The surface covered by the binder on its target, a DUF4283 domain-containing protein from Brassicales, consisted of β-strands and adjoining loops bearing both nonpolar and charged side chains. All structures and effects described here were computed with a predictive model and may not correspond to real binding.

Target sequence: MALQAMIVDESDDIESYSEPSLCLDKAKELLALINLPTGLLPLKDMTEVGYNKTKGFVWMRMRSKIEHTFREIGRKVIYDTEITAFVEDRRMKRLTGVKSKELMIWVPVNDIFIKEKDPEKITFANSTGLSRTFKVSAFQCGD

Starting minibinder, 63 residues: MPVREAKREARRELEALRPEAARKHPDYDNDGALRELEALPNDDDSARYIEPAIPFYRRFISQ

The two are predicted to dock like this:
């Protein structure tokens, strides 16, 4: 219900794409637009990407779950078939569809941000207060 | 805290909560977590990773 309202509100400035190759390009473009590293979401086999510019809401859909290892920080991350978030400059909040593996526990990642005062660091946070901070360079050059 | 002490405490916590984990989270791979813990390098970076994870693990298992 809430997701549908974000996608189909006729009064909103909404942009969406369904062609797989275009979806990936647009997802990377969106990350760059909000000043987040484009390697933050190493998605593939995308079936849809959308951005409600009026509400600052994004959704990304993939054919299947993706498990990715960020070798520079030794972290496994799972991306579900649908990822949603509210976005603003240097931040994804109320993020869904992303989990990081901590000692065999898949921990939801609900907030990702870069502070203006410390632009070389990126923080991943869970709604219960657990957070981890890494160098932004670990997520750059993501092809 | 030194990494070996951090590993010892984390191992102790994983073992102490094993019965509750099996009951509340039947798909949780406790032995896998122990193997990952032991496989971490014995350095300060690993210790800094383990220390904040211990209280989070305890909260997760208790729910």
């Amino acid at each position: 219900m809430a997701l549908q309202a974000m996608i189909v509100d006729e009064s909103d400035d909404i942009e969406s794409y369904s062609e797989p190759s275009l979806c990936l390009d647009k997802a990377k473009e969106l990350l760059a637009l909000i000043n987040l590293p484009t390697g933050l979401l190493p998605l593939k086999d995308m079936t849809e990407v959308g951005y409600n510019k009026t509400k600052g809401f994004v959704w990304m859909r993939m054919r299947s779950k993706i498990e990715h290892t960020f070798r520079e920080i030794g972290r496994k991350v799972i991306y579900d078939t649908e990822i949603t978030a509210f976005v603003e400059d240097r931040r994804m909040k109320r993020l869904t569809g992303v989990k990081s593996k901590e000692l065999m526990i898949w921990v939801p990642v609900n907030d990702i941000f870069i502070k203006e005062k410390d632009p070389e660091k990126i923080t991943f946070a869970n709604s219960t207060g657990l957070s981890r901070t890494f160098k932004v360079s670990a997520f750059q050059c993501g092809d | 805290m030194p990494v070996r002490e951090a590993k010892r405490e984390a191992r102790r916590e994983l073992e102490a909560l094993r019965p509750e984990a099996a009951r509340k989270h039947p798909d949780y791979d406790n032995d896998g977590a122990l193997r990952e813990l032991e496989a971490l390098p014995n350095d300060d970076d690993s210790a800094r990773y383990i220390e904040p994870a211990i209280p989070f693990y305890r909260r997760f298992i208790s729910q």

The nonpolar target residues at this site included Leu103, Met104, Ile105, Val107 and Leu130, and the charged ones were Arg75, Lys101, Glu102 and Arg132. Each trial made one binder mutation in the baseline, the best design up to that point. The first baseline was the starting design, which could not be placed reliably on the target.

In trial 1, predicted binding deteriorated after L37R, in helix 2. Neither design had a dependable pose, so the loss could not be traced to a contact.

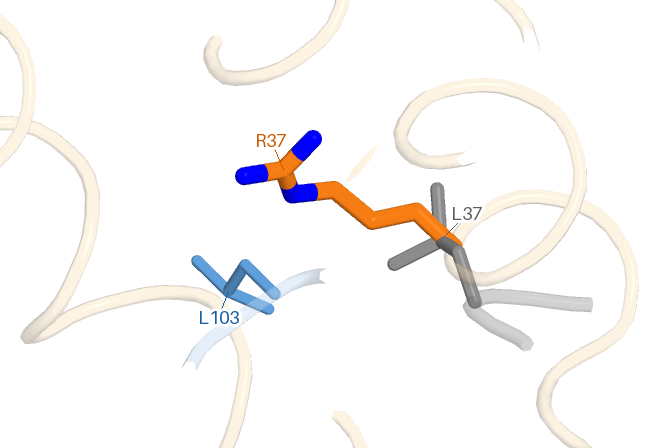
L37R near target Leu103, with the old side chain in gray, the new one in orange and the target in blue. Throughout, dashed lines are the polar contacts of just the one model drawn; the description keeps to bonds found in a majority of the models.

By the model's reckoning, F60L in helix 3 (trial 2) gave a weaker binder than the baseline. The placement stayed uncertain, leaving the cost of removing the aromatic ring unexplained.

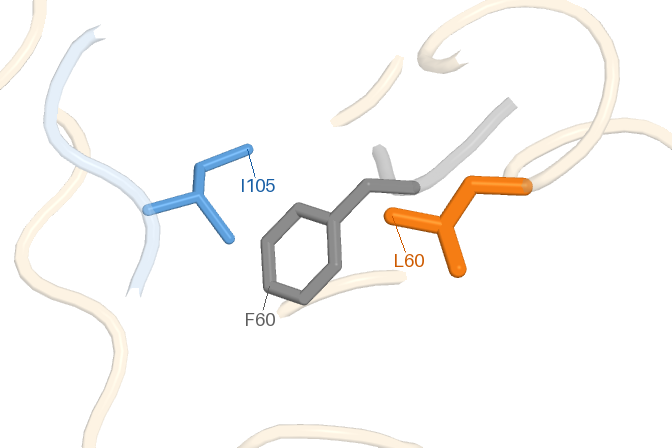
F60L beside target Ile105.

The binder with Y49E in helix 3 (trial 3) was expected to bind less avidly than the baseline. A carboxylate replaced a large ring, again with no trustworthy interface to interpret.

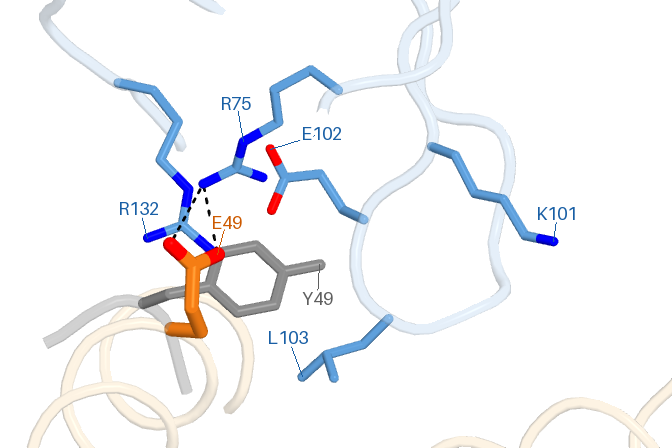
Y49E with target Arg75, Lys101, Glu102, Leu103 and Arg132.

In trial 4, modelled binding declined after L37K. The pose remained unresolved, although the matching results for lysine and arginine suggested that leucine suited this position better than a long, positively charged side chain.

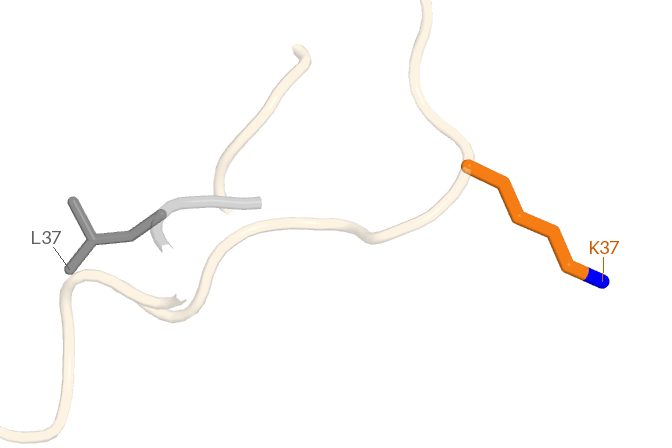
L37K, with the old binder superimposed on the new pose and no target residue close enough to draw.

The model rated I54M in helix 3 (trial 5) a stronger binder than the baseline, and the mutation was carried forward. The binder now took a defined position, yet Met54 made no consistent contact with the target. The benefit may have been indirect, since unbranched methionine generally suits a helix better than β-branched isoleucine.

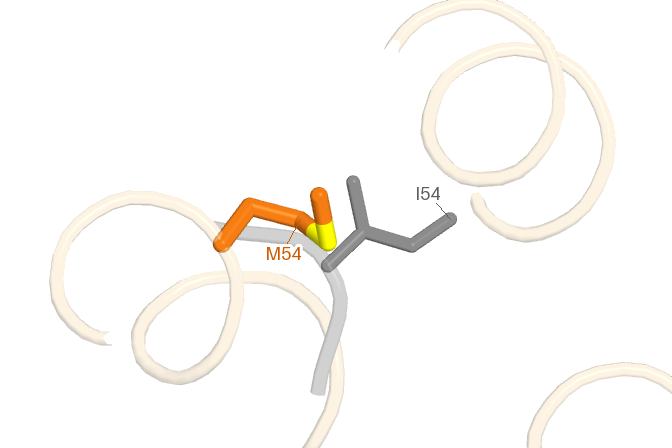
I54M, with no target residue close enough to draw.

With A33L in helix 2 (trial 6), the binder was predicted to bind less avidly than the new baseline. Ala33 had rested against target Leu103, whereas the variant had no reliable placement. Leucine may have been too bulky for a spot where a methyl group already reached the target loop.

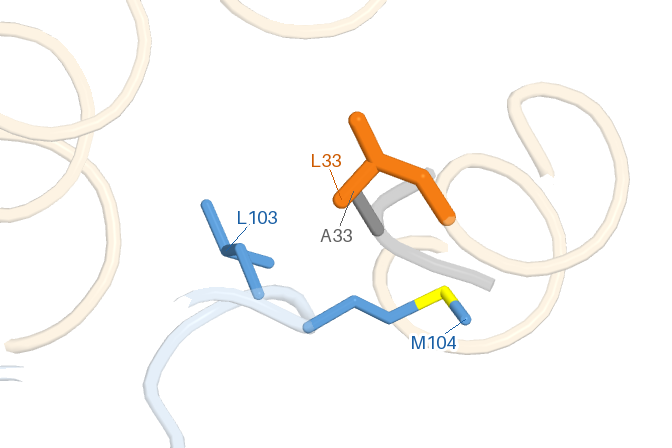
A33L beside target Leu103 and Met104.

In trial 7, computed binding worsened after Y49L. Tyr49 had formed a hydrogen bond with target Glu102 and packed against Glu102, Leu130 and Arg132; with leucine, the pose became uncertain. Together with the glutamate result, this suggested that neither a polar group nor nonpolar bulk alone could replace tyrosine.

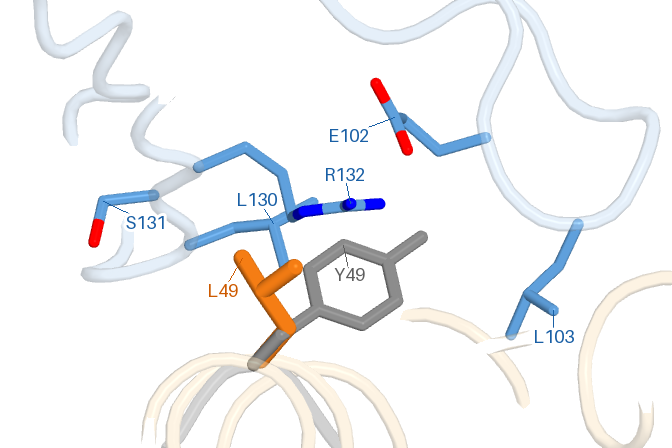
Y49L superimposed on the earlier pose, with target Glu102, Leu103, Leu130, Ser131 and Arg132.

In the model's estimate, the Y57W variant in helix 3 (trial 8) was about as good a binder as the baseline. Tyr57 had only grazed target Ile105, while the larger tryptophan ring lay against it. The closer contact brought no evident advantage, and tyrosine was retained.

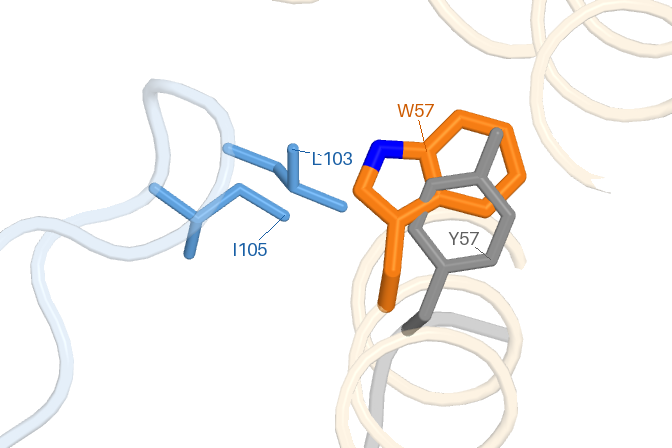
Y57W with target Leu103 and Ile105.

The binder with F56L in helix 3 (trial 9) was expected to bind far more avidly, making I54M/F56L the baseline. Both phenylalanine and leucine contacted target Ile105 and Val107, so a change of partners did not explain the gain. The smaller aliphatic side chain possibly fitted these branched, nonpolar residues better than a rigid ring.

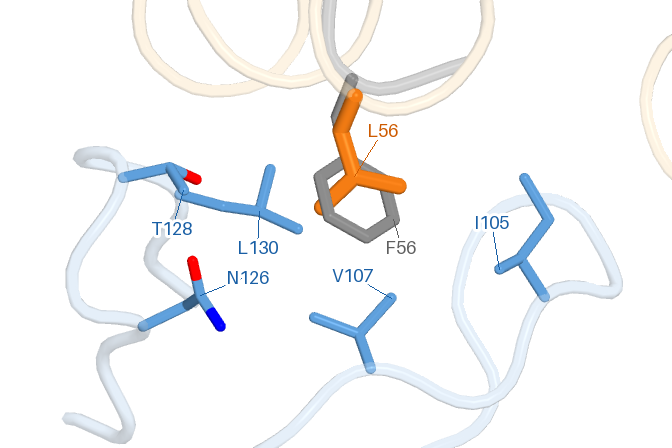
F56L with target Ile105, Val107, Asn126, Thr128 and Leu130.

In trial 10, predicted binding deteriorated sharply after E36V, in helix 2. Glu36 had formed a salt bridge with target Arg75 and lain against Leu103, hydrogen-bonding to its backbone. Valine could make neither polar interaction and merely brushed Leu103 and Met104.

Binder Tyr49 also gained contact with target Arg75 and hydrogen bonds to Leu103 and Arg132, but left Leu130, while binder Pro52 and Tyr57 lost their respective contacts with Gly129 and Ile105. The new interactions apparently did not make up for those lost.

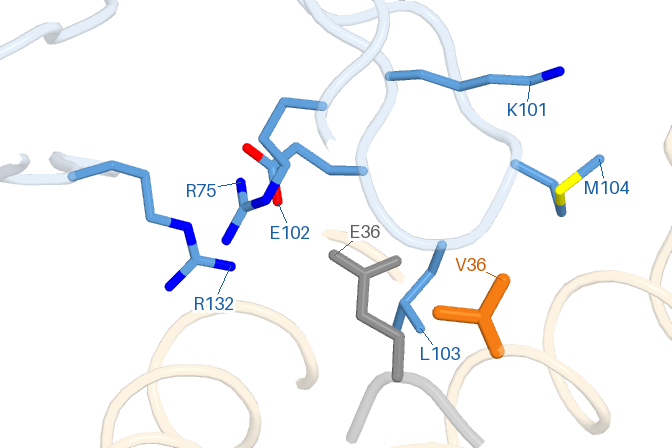
E36V with target Arg75, Lys101 to Met104, and Arg132.

By the model's reckoning, F60M (trial 11) gave a much weaker binder than the baseline. Phe60 had packed against target Ile105, and the variant could not be positioned with confidence. Methionine, like leucine earlier, kept the position nonpolar, pointing to a need for the size or flat shape of the ring.

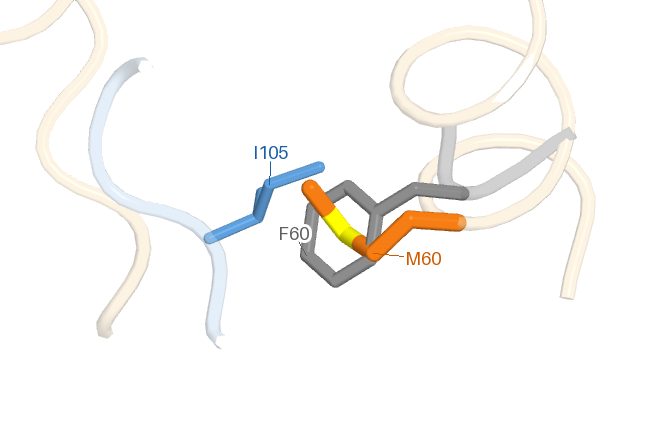
F60M beside target Ile105.

With E36R (trial 12), the binder was expected to bind far less avidly than the baseline. The bonds from Glu36 to target Arg75 and Leu103 gave way to an undefined pose. Repulsion from Arg75 plausibly contributed, although the valine result suggested that losing the carboxylate was costly in itself.

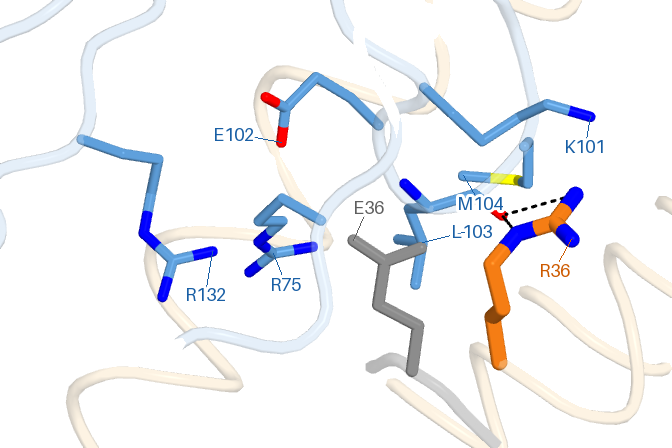
E36R with target Arg75, Lys101 to Met104, and Arg132.

In trial 13, modelled binding fell steeply after Y57T. In this baseline Tyr57 rested on target Ile105, whereas the variant had no dependable placement. Threonine was probably too short to maintain the contact, consistent with the earlier tolerance of tryptophan.

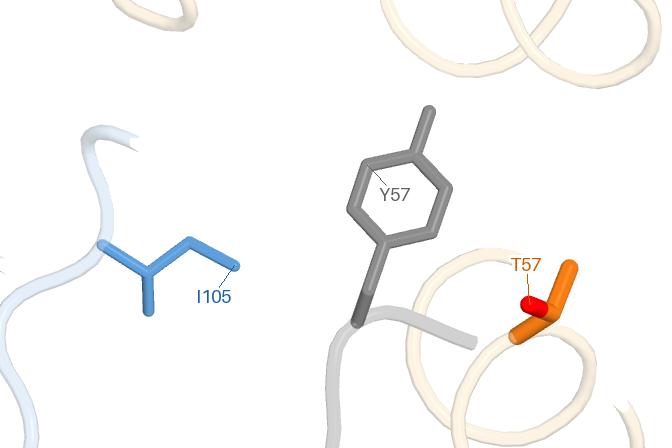
Y57T superimposed on the earlier pose, with target Ile105.

The model judged the F60V variant (trial 14) a far weaker binder than the baseline. Valine still touched target Ile105, as phenylalanine had, but binder Leu56 lost its contact with that residue. As with leucine and methionine, a smaller aliphatic group seemed a poor substitute for the ring.

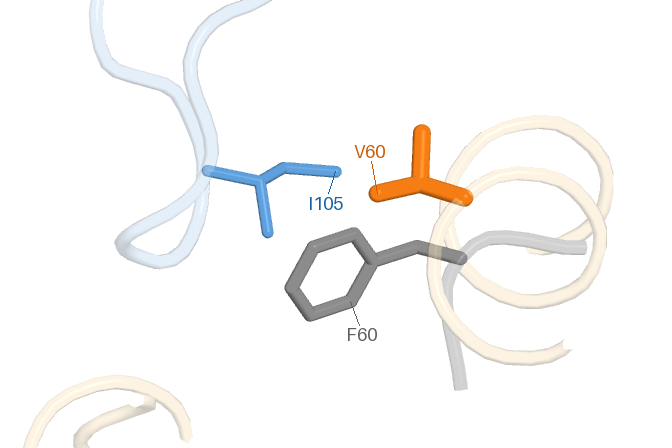
F60V beside target Ile105.

The binder with the loop mutation L40D (trial 15) was predicted to bind less avidly than the baseline. Leu40 had scarcely reached target Arg132, whereas aspartate formed salt bridges with both Arg75 and Arg132. Binder Leu56 meanwhile parted from target Ile105, so the added charge pairs may have come at the expense of fit elsewhere.

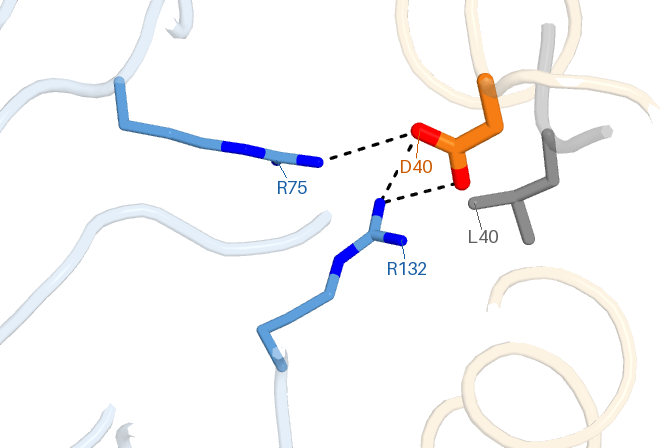
L40D with target Arg75 and Arg132.

In trial 16, computed binding improved after P52A, in helix 3, and the mutation joined the baseline. Pro52 had contacted target Gly129 and Leu130, while alanine kept only Leu130. Binder Leu56 exchanged target Ile105 for Thr128 and Leu130, so leaving Ile105 was not always unfavorable. Alanine restores the backbone NH that proline lacks, and may have let a more regular helix settle against the target.

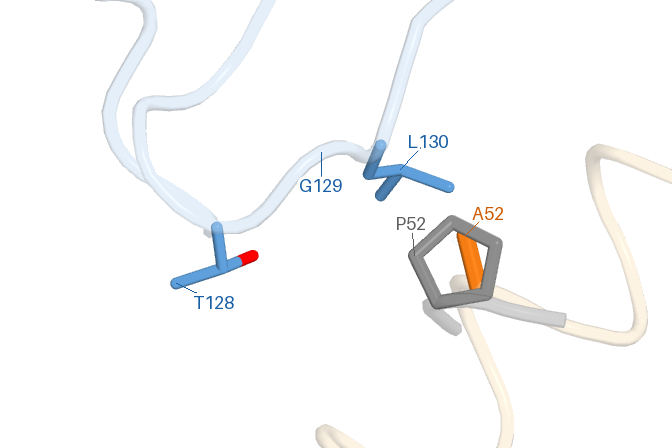
P52A with target Thr128, Gly129 and Leu130.

In the model's estimate, Y49F (trial 17) gave a much weaker binder than the baseline. Tyr49 had lain against target Glu102, Leu130 and Arg132, but the variant had no reliable pose. Only the hydroxyl was removed, which implicated its hydrogen bond to Glu102.

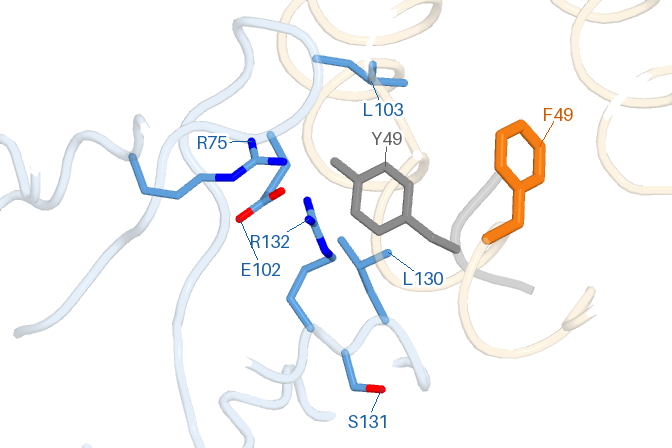
Y49F superimposed on the earlier pose, with target residues including Glu102, Leu130 and Arg132.

The best design overall was P52A/I54M/F56L, which had a confidently modelled interface and was predicted to bind far better than the starting design.

Final sequence: MPVREAKREARRELEALRPEAARKHPDYDNDGALRELEALPNDDDSARYIEAAMPLYRRFISQ

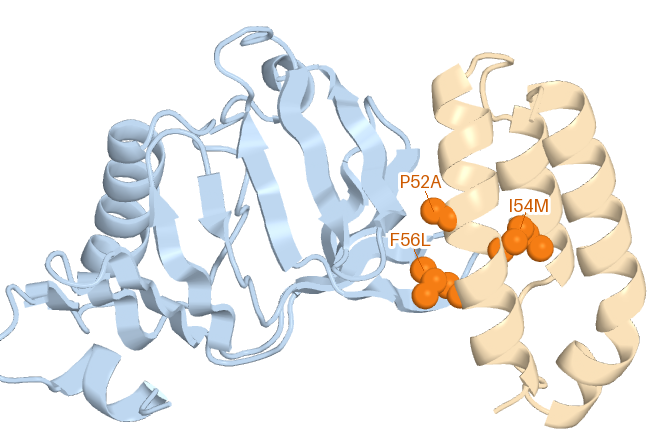
The final complex, with the target in pale blue, the binder in pale orange and the P52A/I54M/F56L side chains as orange spheres.

The predictions favored a binder with two polar anchors: glutamate at position 36, engaging target Arg75 and the Leu103 backbone, and tyrosine at 49, hydrogen-bonded to target Glu102. Nonpolar packing was best served by a small alanine at 33 against target Leu103 and Met104, leucine at 56 against Thr128 and Leu130, and aromatic rings at 57 and 60 against Ile105. Helix 3 also fared better with alanine at 52 and methionine at 54. Binder Tyr28 hydrogen-bonded to the backbone of target Leu103 and, with binder Asp29, covered Met104, although neither position was varied.

The changes to avoid, according to the model, were removing or reversing the charge at 36, losing the hydroxyl at 49, adding bulk at 33, giving up the rings at 57 or 60, and placing a positive charge at 37. Aspartate at 40 was also disfavored, despite the salt bridges it added.